# Interface mutations in a minibinder against a CopY family transcriptional regulator

The target was a CopY family transcriptional regulator from Actinomycetes.

Target sequence: MRPFGELEAEIMRVVWQSEEPLTARSLTDRLAEQRPLAVTTVMTITERLREKGWLTRAKDGRSFRYSAARSADDYTADLMSRALEASTDPANALARFAGRLSSQEAAALREALNQSPPDSAATDRR

Starting binder sequence: SKEAIEALYKQHERNFVKDGIEMDKRVEELGKIDEDAADELKDAMIQSYLKGFRALEELDEAQ

Modelled complex:
Amino acid sequence: MRPFGELEAEIMRVVWQSEEPLTARSLTDRLAEQRPLAVTTVMTITERLREKGWLTRAKDGRSFRYSAARSADDYTADLMSRALEASTDPANALARFAGRLSSQEAAALREALNQSPPDSAATDRR
Amino acid sequence: SKEAIEALYKQHERNFVKDGIEMDKRVEELGKIDEDAADELKDAMIQSYLKGFRALEELDEAQ
């Protein structure tokens, strides 16, 4: 998976922080605080994110309301997986990453690993 | 190459960001005359840009 482009990242940040589904016009209005964008530009990128599985939509009159289909944590996990896939030495990269964790982060990682089978590359398999 | 595809993504994005401002004006103006025609123009623009992104993604995945 490729990292989000700048507009994709901005849109997803707004959606992940929103308590309610947003239209492309509402997104455009919120993004306008940072930079003015055409509504059709925002509509194109929200539809692209929907096609990629990051947003879902529901019809709202003549337009759609969008909500996140996947969490910000899911996106972070995807980026971490891709970084490991690109690494020439994943074991060393993981060791260096683990050395940078706070004690709280290390505890969370240990808990997550305790829930995974030792011989599996994926968490749950039938 | 990955670098060439990334450059095409950036160029495609710049083009539709630039074009979108003018197209919002045209869609709004057409909507004063024929709201359904304005919706059709808007949809056609969106689909055109989505086709460009899909083509670049297919090329990128083939790399």

All structures and binding effects were computed rather than measured, and may be mistaken.

## Hydrophobic contacts and flanking charges

Round 1 tested Glu35→Pro/Phe53→Ala in binder helix 2. Glu35 had formed a salt bridge with target Arg62, and Phe53 had rested against target Ile45 and Arg48. For predicted binding, the pair was detrimental, leaving the starting design as the incumbent. No reliable pose emerged; lost aromatic packing or helix distortion by proline could have been responsible.

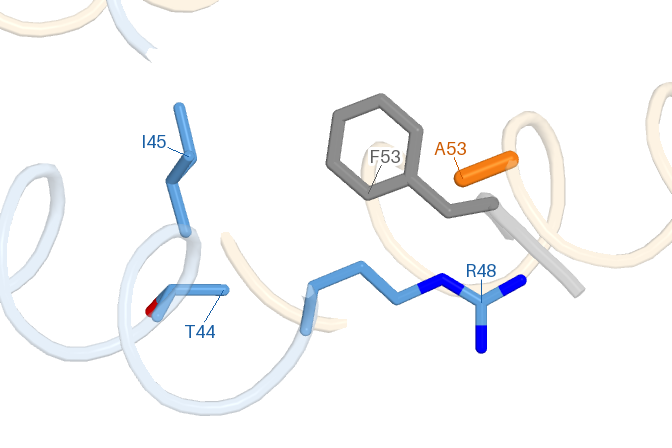
Phe53→Ala near target Thr44, Ile45 and Arg48, with the old side chain gray, the new one orange and target residues blue. Here and below, any dashes link polar atoms that lie close in one sampled model; the text goes by what most predictions agree on, which may be fewer bonds.

Round 2 examined Tyr9→Glu/Leu50→Gln. Tyr9, in helix 1, had touched target Arg2, while Leu50, in helix 2, had covered target Thr44, Glu47 and Arg48. The computed result was a loss relative to the incumbent. The binder could not be placed confidently. Making Leu50 polar plausibly weakened packing, although neither mutation was isolated.

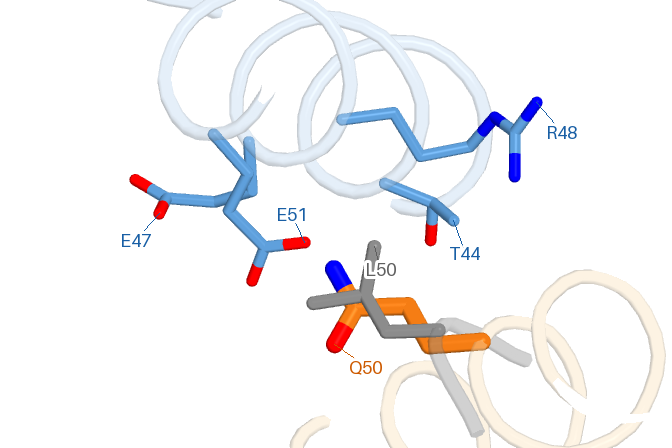
Leu50→Gln near target Thr44, Glu47, Arg48 and Glu51.

In round 3, introducing Glu35→Arg at the salt bridge to target Arg62 left predicted affinity essentially unchanged. The new arginine made no persistent target contact, suggesting that the bridge contributed little.

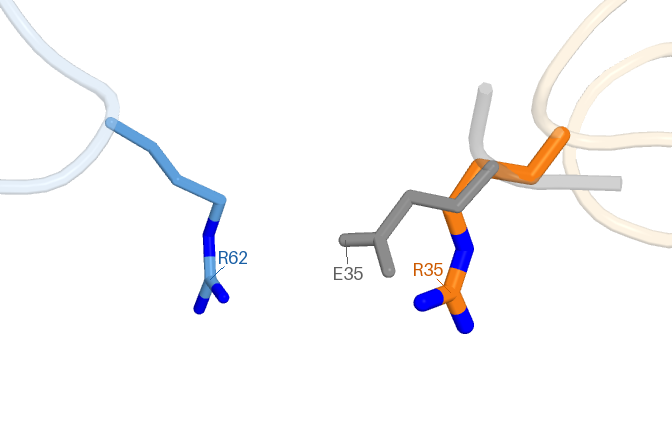
Glu35→Arg beside target Arg62.

Round 4 made Tyr9→Arg, replacing the ring that lay against target Arg2. The variant was expected to bind on par with the incumbent. The arginine approached the like charges of target Arg2 and Arg48, while binder Gly20 gained a backbone hydrogen bond to target Thr40. Any repulsion was apparently small or offset.

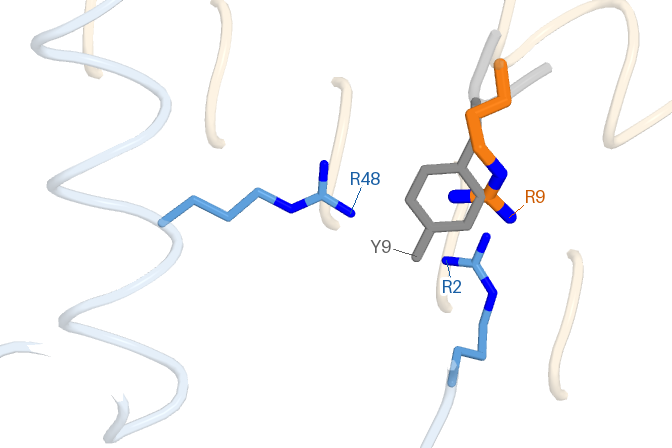
Tyr9→Arg near target Arg2 and Arg48.

Round 5 combined Glu13→Gln/Arg54→Pro. Glu13, in helix 1, had grazed target Leu7, and Arg54, in helix 2, had formed a salt bridge with target Glu51. In terms of modelled binding, the combination was detrimental. No dependable pose was obtained. Proline may have disrupted helix 2, but its effect could not be separated from that of the glutamine.

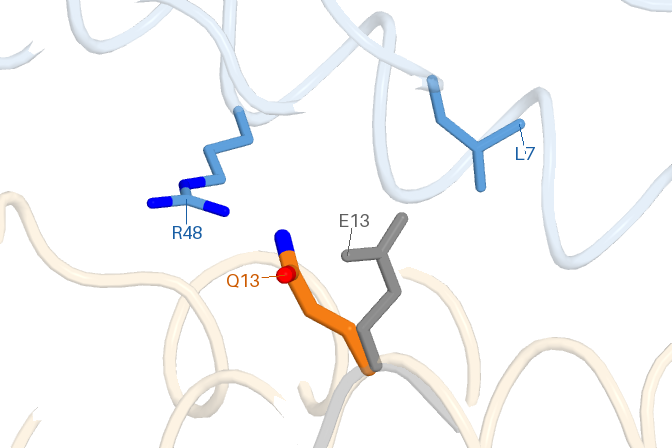
Glu13→Gln, laid onto the earlier design's pose, near target Leu7 and Arg48.

Round 6 examined Glu57→Asp, shortening a helix 2 residue that formed a salt bridge with target Arg48. The predicted result was a large gain, and the variant became the incumbent. Aspartate kept the same bridge. With one fewer methylene, it may have held the charge in place at less cost in flexibility, though the contacts alone did not explain so large an effect.

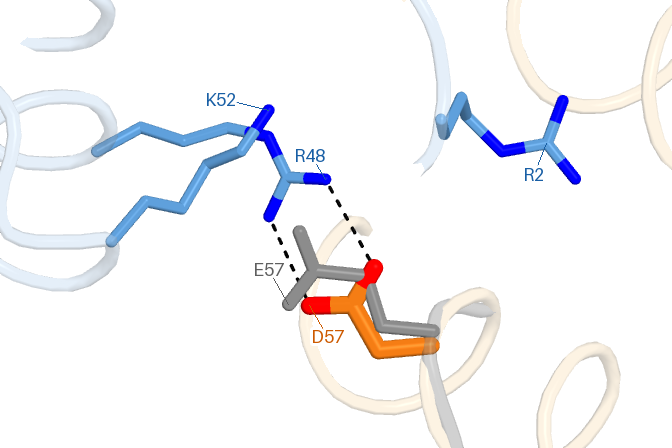
Glu57→Asp near target Arg2, Arg48 and Lys52.

## Packing along the target helix

In round 7, Phe16→Tyr altered a helix 1 residue that lay against target Thr41, Thr44 and Ile45, its backbone hydrogen-bonded to Thr41. Introducing it increased predicted affinity, and it was carried forward. Tyrosine kept those contacts. Binder Met23, Ile46 and Leu50 gained contacts with target Thr40, Glu47 and Glu51, respectively, while Leu50 left target Thr44 and Phe53 left target Ile45. The benefit may have reflected this resettling, since the hydroxyl had no evident partner.

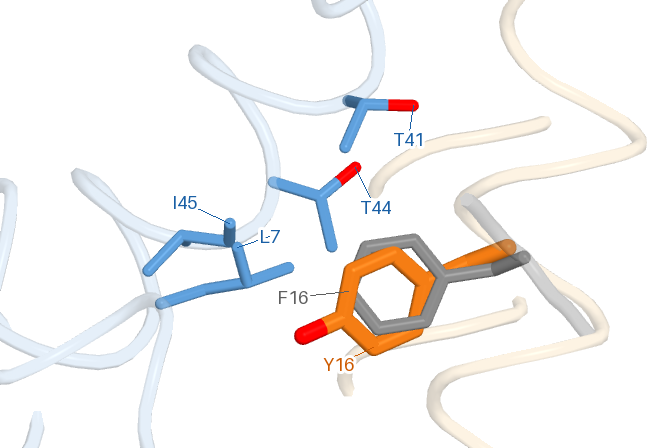
Phe16→Tyr near target Leu7, Thr41, Thr44 and Ile45.

Round 8 made Phe53→Tyr, where the ring now touched only target Arg48. The variant was expected to bind more weakly than the incumbent. Tyrosine reached both target Ile45 and Arg48, but binder Met23 lost target Thr40 and binder Ile46 lost target Glu47. Accommodating the hydroxyl may have shifted the binder unfavorably.

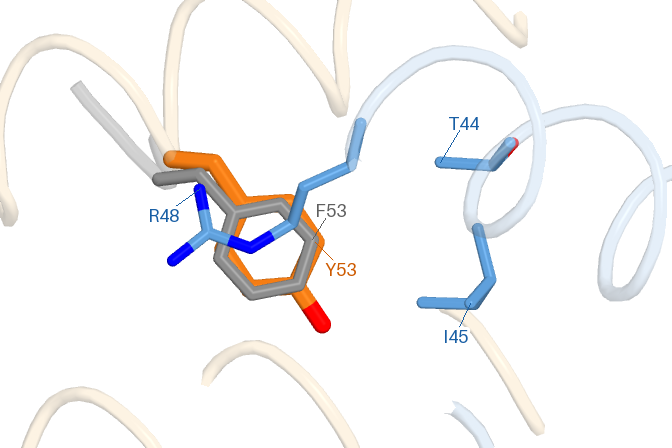
Phe53→Tyr near target Thr44, Ile45 and Arg48.

Round 9 tested Tyr16→Leu/Lys42→Gln. Tyr16 had covered target Thr41, Thr44 and Ile45, and Lys42, in helix 2, had lain against target Thr40 and Met43. For predicted binding, the pair was beneficial, and both mutations entered the incumbent. Leucine preserved the tyrosine's contacts, while glutamine kept the lysine's packing and added a hydrogen bond to target Thr40.

Elsewhere, binder Glu35, Met45 and Leu50 picked up target Arg62, Thr40 and Thr44, respectively, although the Gly20 hydrogen bond and the Ile46 contact with target Glu47 disappeared. A compact hydrophobe and a neutral amide may have suited this threonine-rich surface, which offers both methyl and hydroxyl groups, but neither could be credited alone.

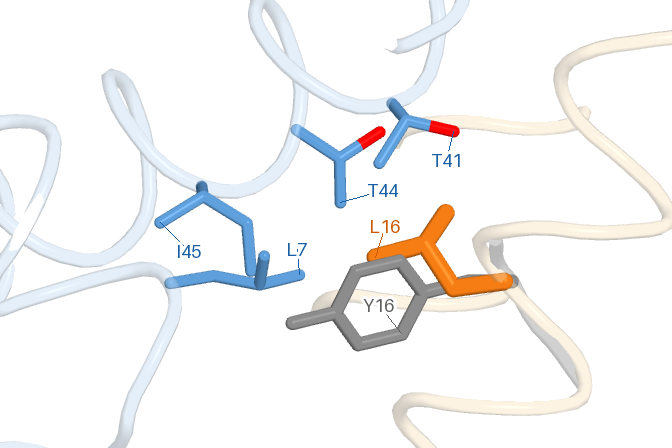
Tyr16→Leu near target Leu7, Thr41, Thr44 and Ile45.

Round 10 examined Glu35→Pro/Ile46→Met in helix 2. Glu35 had paired with target Arg62, and Ile46 had contacted target Met43 and Thr44. The computed result was parity with the incumbent. Proline made no lasting contact, whereas methionine kept the isoleucine's partners and reached target Glu47. Tolerance of proline here pointed tentatively to Phe53→Ala as the liability in round 1.

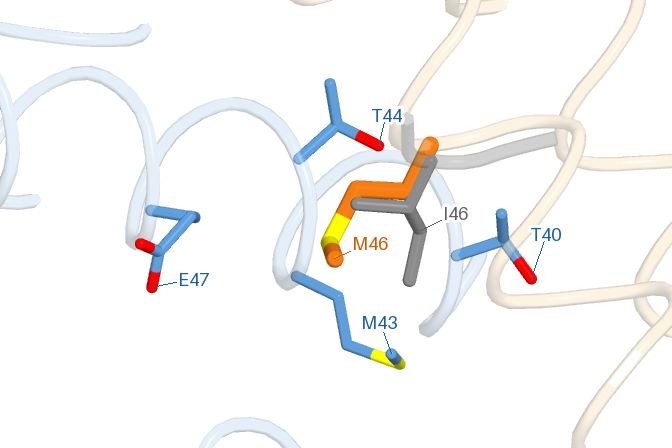
Ile46→Met near target Thr40, Met43, Thr44 and Glu47.

## The charged rim

In round 11, Tyr9→Arg again replaced the ring against target Arg2. Introducing it into the current incumbent left predicted affinity about the same. The arginine sat near the like charge of target Arg2, and binder Glu35 lost its bridge to target Arg62. Both sites appeared forgiving, perhaps because solvent screened their charges.

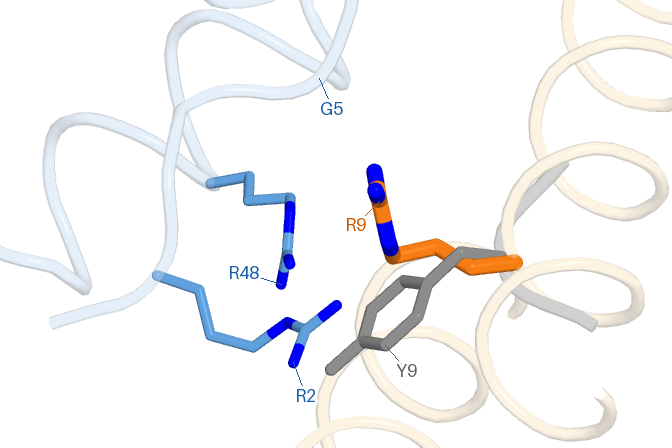
Tyr9→Arg near target Arg2, Gly5 and Arg48.

Round 12 made Glu35→Thr/Arg54→Glu, at the salt bridges to target Arg62 and Glu51, respectively. The variant was expected to bind about as well as the incumbent. Neither new residue engaged the target consistently. Both bridges therefore seemed dispensable, favoring helix disruption over a lost bridge as the explanation for round 5.

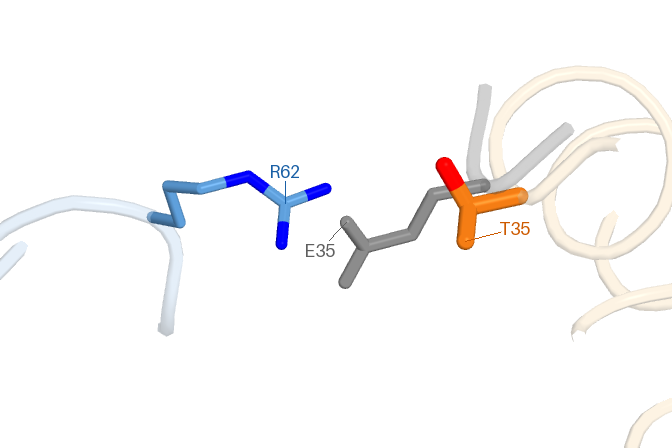
Glu35→Thr beside target Arg62.

Round 13 combined Glu35→Asp/Phe53→His, where Glu35 had bridged to target Arg62 and Phe53 had met target Ile45 and Arg48. As far as modelled binding went, the pair was neutral. Aspartate only brushed target Arg62, histidine retained just target Arg48, and binder Leu50 lost target Thr44. A flat ring no larger than phenylalanine may have sufficed at position 53.

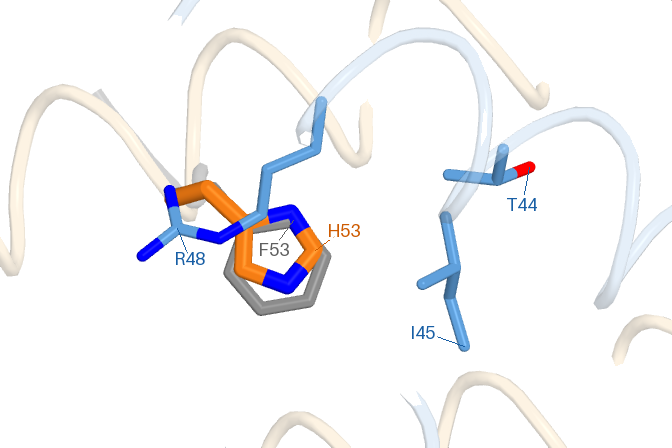
Phe53→His near target Thr44, Ile45 and Arg48.

Round 14 examined Glu13→Arg, at a residue in glancing contact with target Gly5, Glu6 and Leu7. The prediction was parity with the incumbent. Arginine formed a salt bridge with target Glu8 but also approached target Arg48, and binder Asp57 gained a bridge to target Lys52. Attraction and repulsion may have roughly cancelled.

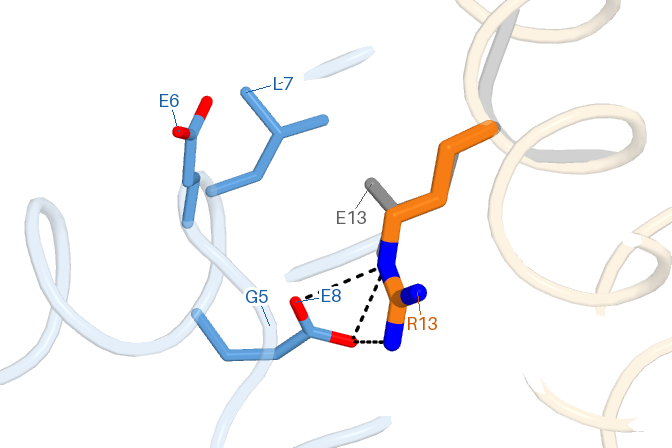
Glu13→Arg near target Gly5, Glu6, Leu7 and Glu8.

## Around target Thr40 and Thr41

In round 15, Gly20→Ser added a side chain where helix 1 had skimmed target Ala38, Thr40 and Thr41. Introducing it left predicted affinity essentially unchanged. Serine contacted both threonines and hydrogen-bonded to the backbone and side chain of target Thr41. However, binder Leu16 lost its backbone bond to that residue, and binder Gln42 and Met45 no longer packed against target Thr40, suggesting an even exchange.

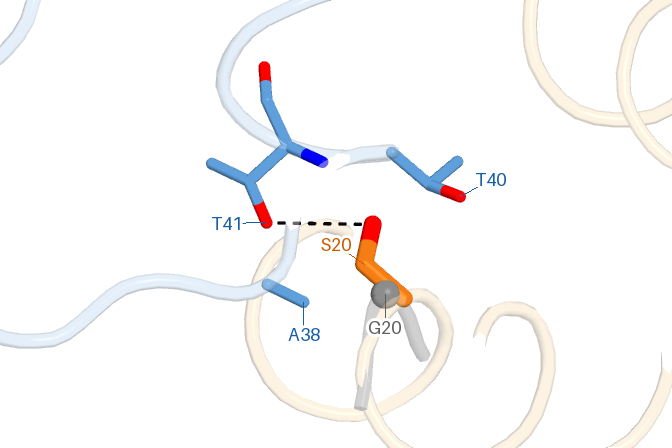
Gly20→Ser near target Ala38, Thr40 and Thr41.

Round 16 made Leu16→Lys/Glu35→Lys. Leu16 had sat against target Thr41, Thr44 and Ile45, and Glu35 had paired with target Arg62. The variant was expected to bind far more weakly than the incumbent. Lys16 lost target Ile45, and Lys35 faced the like charge of target Arg62. Binder Glu13 gained a hydrogen bond to the target Leu7 backbone, but contacts with target Thr40 and Glu51 were lost. Because arginine had been tolerated at position 35, placing a charge in the hydrophobic site at 16 was the likelier cause.

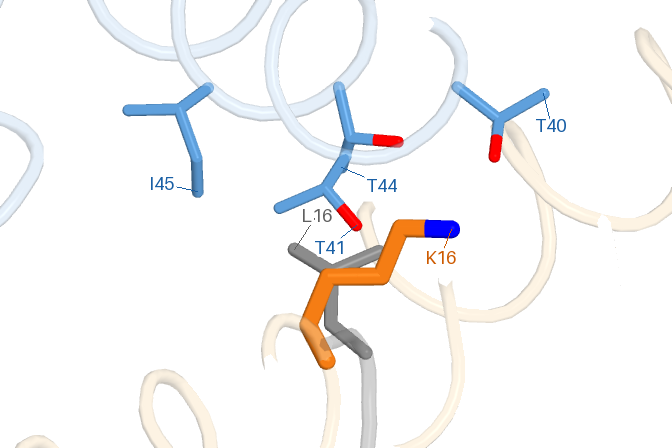
Leu16→Lys near target Thr40, Thr41, Thr44 and Ile45.

Round 17 tested Gln42→Arg, where glutamine had contacted target Thr40 and Met43 and hydrogen-bonded to the former. For predicted binding, the mutation was neutral. Arginine reproduced these interactions, probably because it also combines an aliphatic stem with a hydrogen-bonding tip.

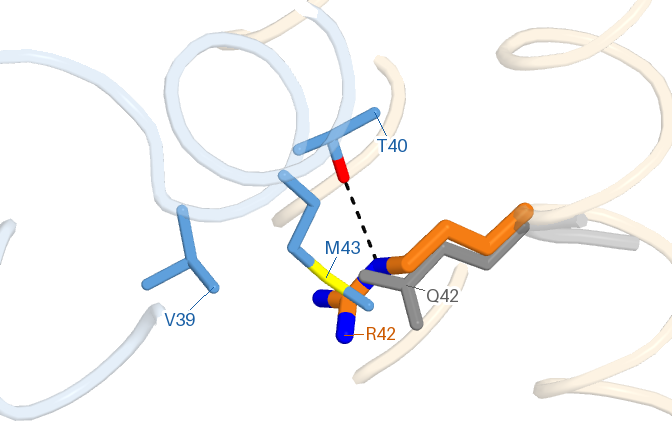
Gln42→Arg near target Val39, Thr40 and Met43.

Round 18 examined Tyr9→Glu/Leu16→Pro. Tyr9 had touched target Arg2, and Leu16 had covered target Thr41, Thr44 and Ile45. The computed result was a large loss relative to the incumbent. Glu9 found no stable partner, and Pro16 kept only the backbone bond to target Thr41. Binder Ile21 gained target Ala38, but binder Glu6 lost its bridge to target Arg2, and packing around target Thr40 thinned. Proline probably removed important packing and strained helix 1, although Glu9 may have contributed.

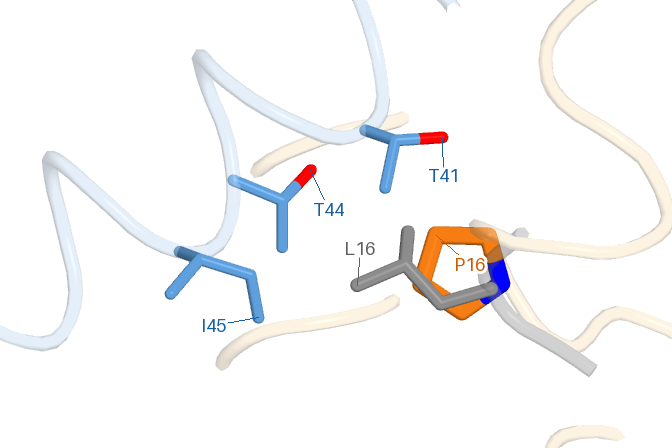
Leu16→Pro near target Thr41, Thr44 and Ile45.

## The interface as a whole

The best design overall came from round 9 and carried Phe16→Leu/Lys42→Gln/Glu57→Asp. It was predicted to bind far better than the starting design, with a confidently modelled interface.

Final binder sequence: SKEAIEALYKQHERNLVKDGIEMDKRVEELGKIDEDAADELQDAMIQSYLKGFRALDELDEAQ

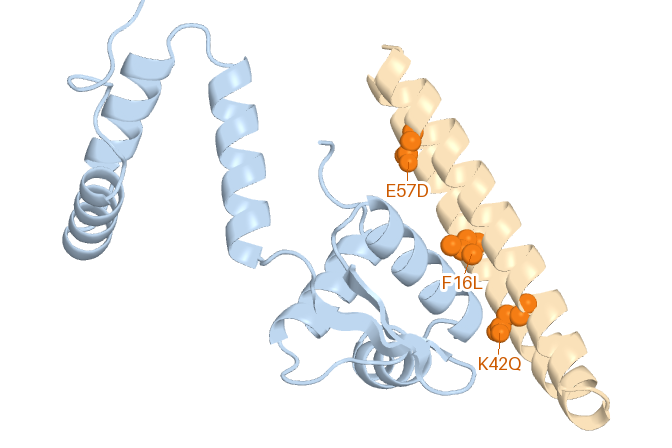
The final complex, with the target pale blue, the binder pale orange and side chains that differ from the start as orange spheres.

The predictions most clearly favored a short acidic side chain at binder position 57, facing target Arg48. They also favored uncharged packing at 16 (leucine with Gln42, or tyrosine over phenylalanine), glutamine or arginine at 42 to hydrogen-bond with target Thr40, and a compact ring at 53. Hydrophobic residues at 46 and 50 covered the target helix around Thr44. Binder Asp24 hydrogen-bonded to target Val39 and Thr40, and Asp60 paired with target Arg2, though neither was varied.

Charge changes at binder positions 9, 13, 35 and 54 brought no predicted gain. The predictions argued against tyrosine at 53 and, on the weaker evidence of paired mutations, against lysine or proline at 16, glutamine at 50, alanine at 53, proline at 54 and possibly glutamate at 9.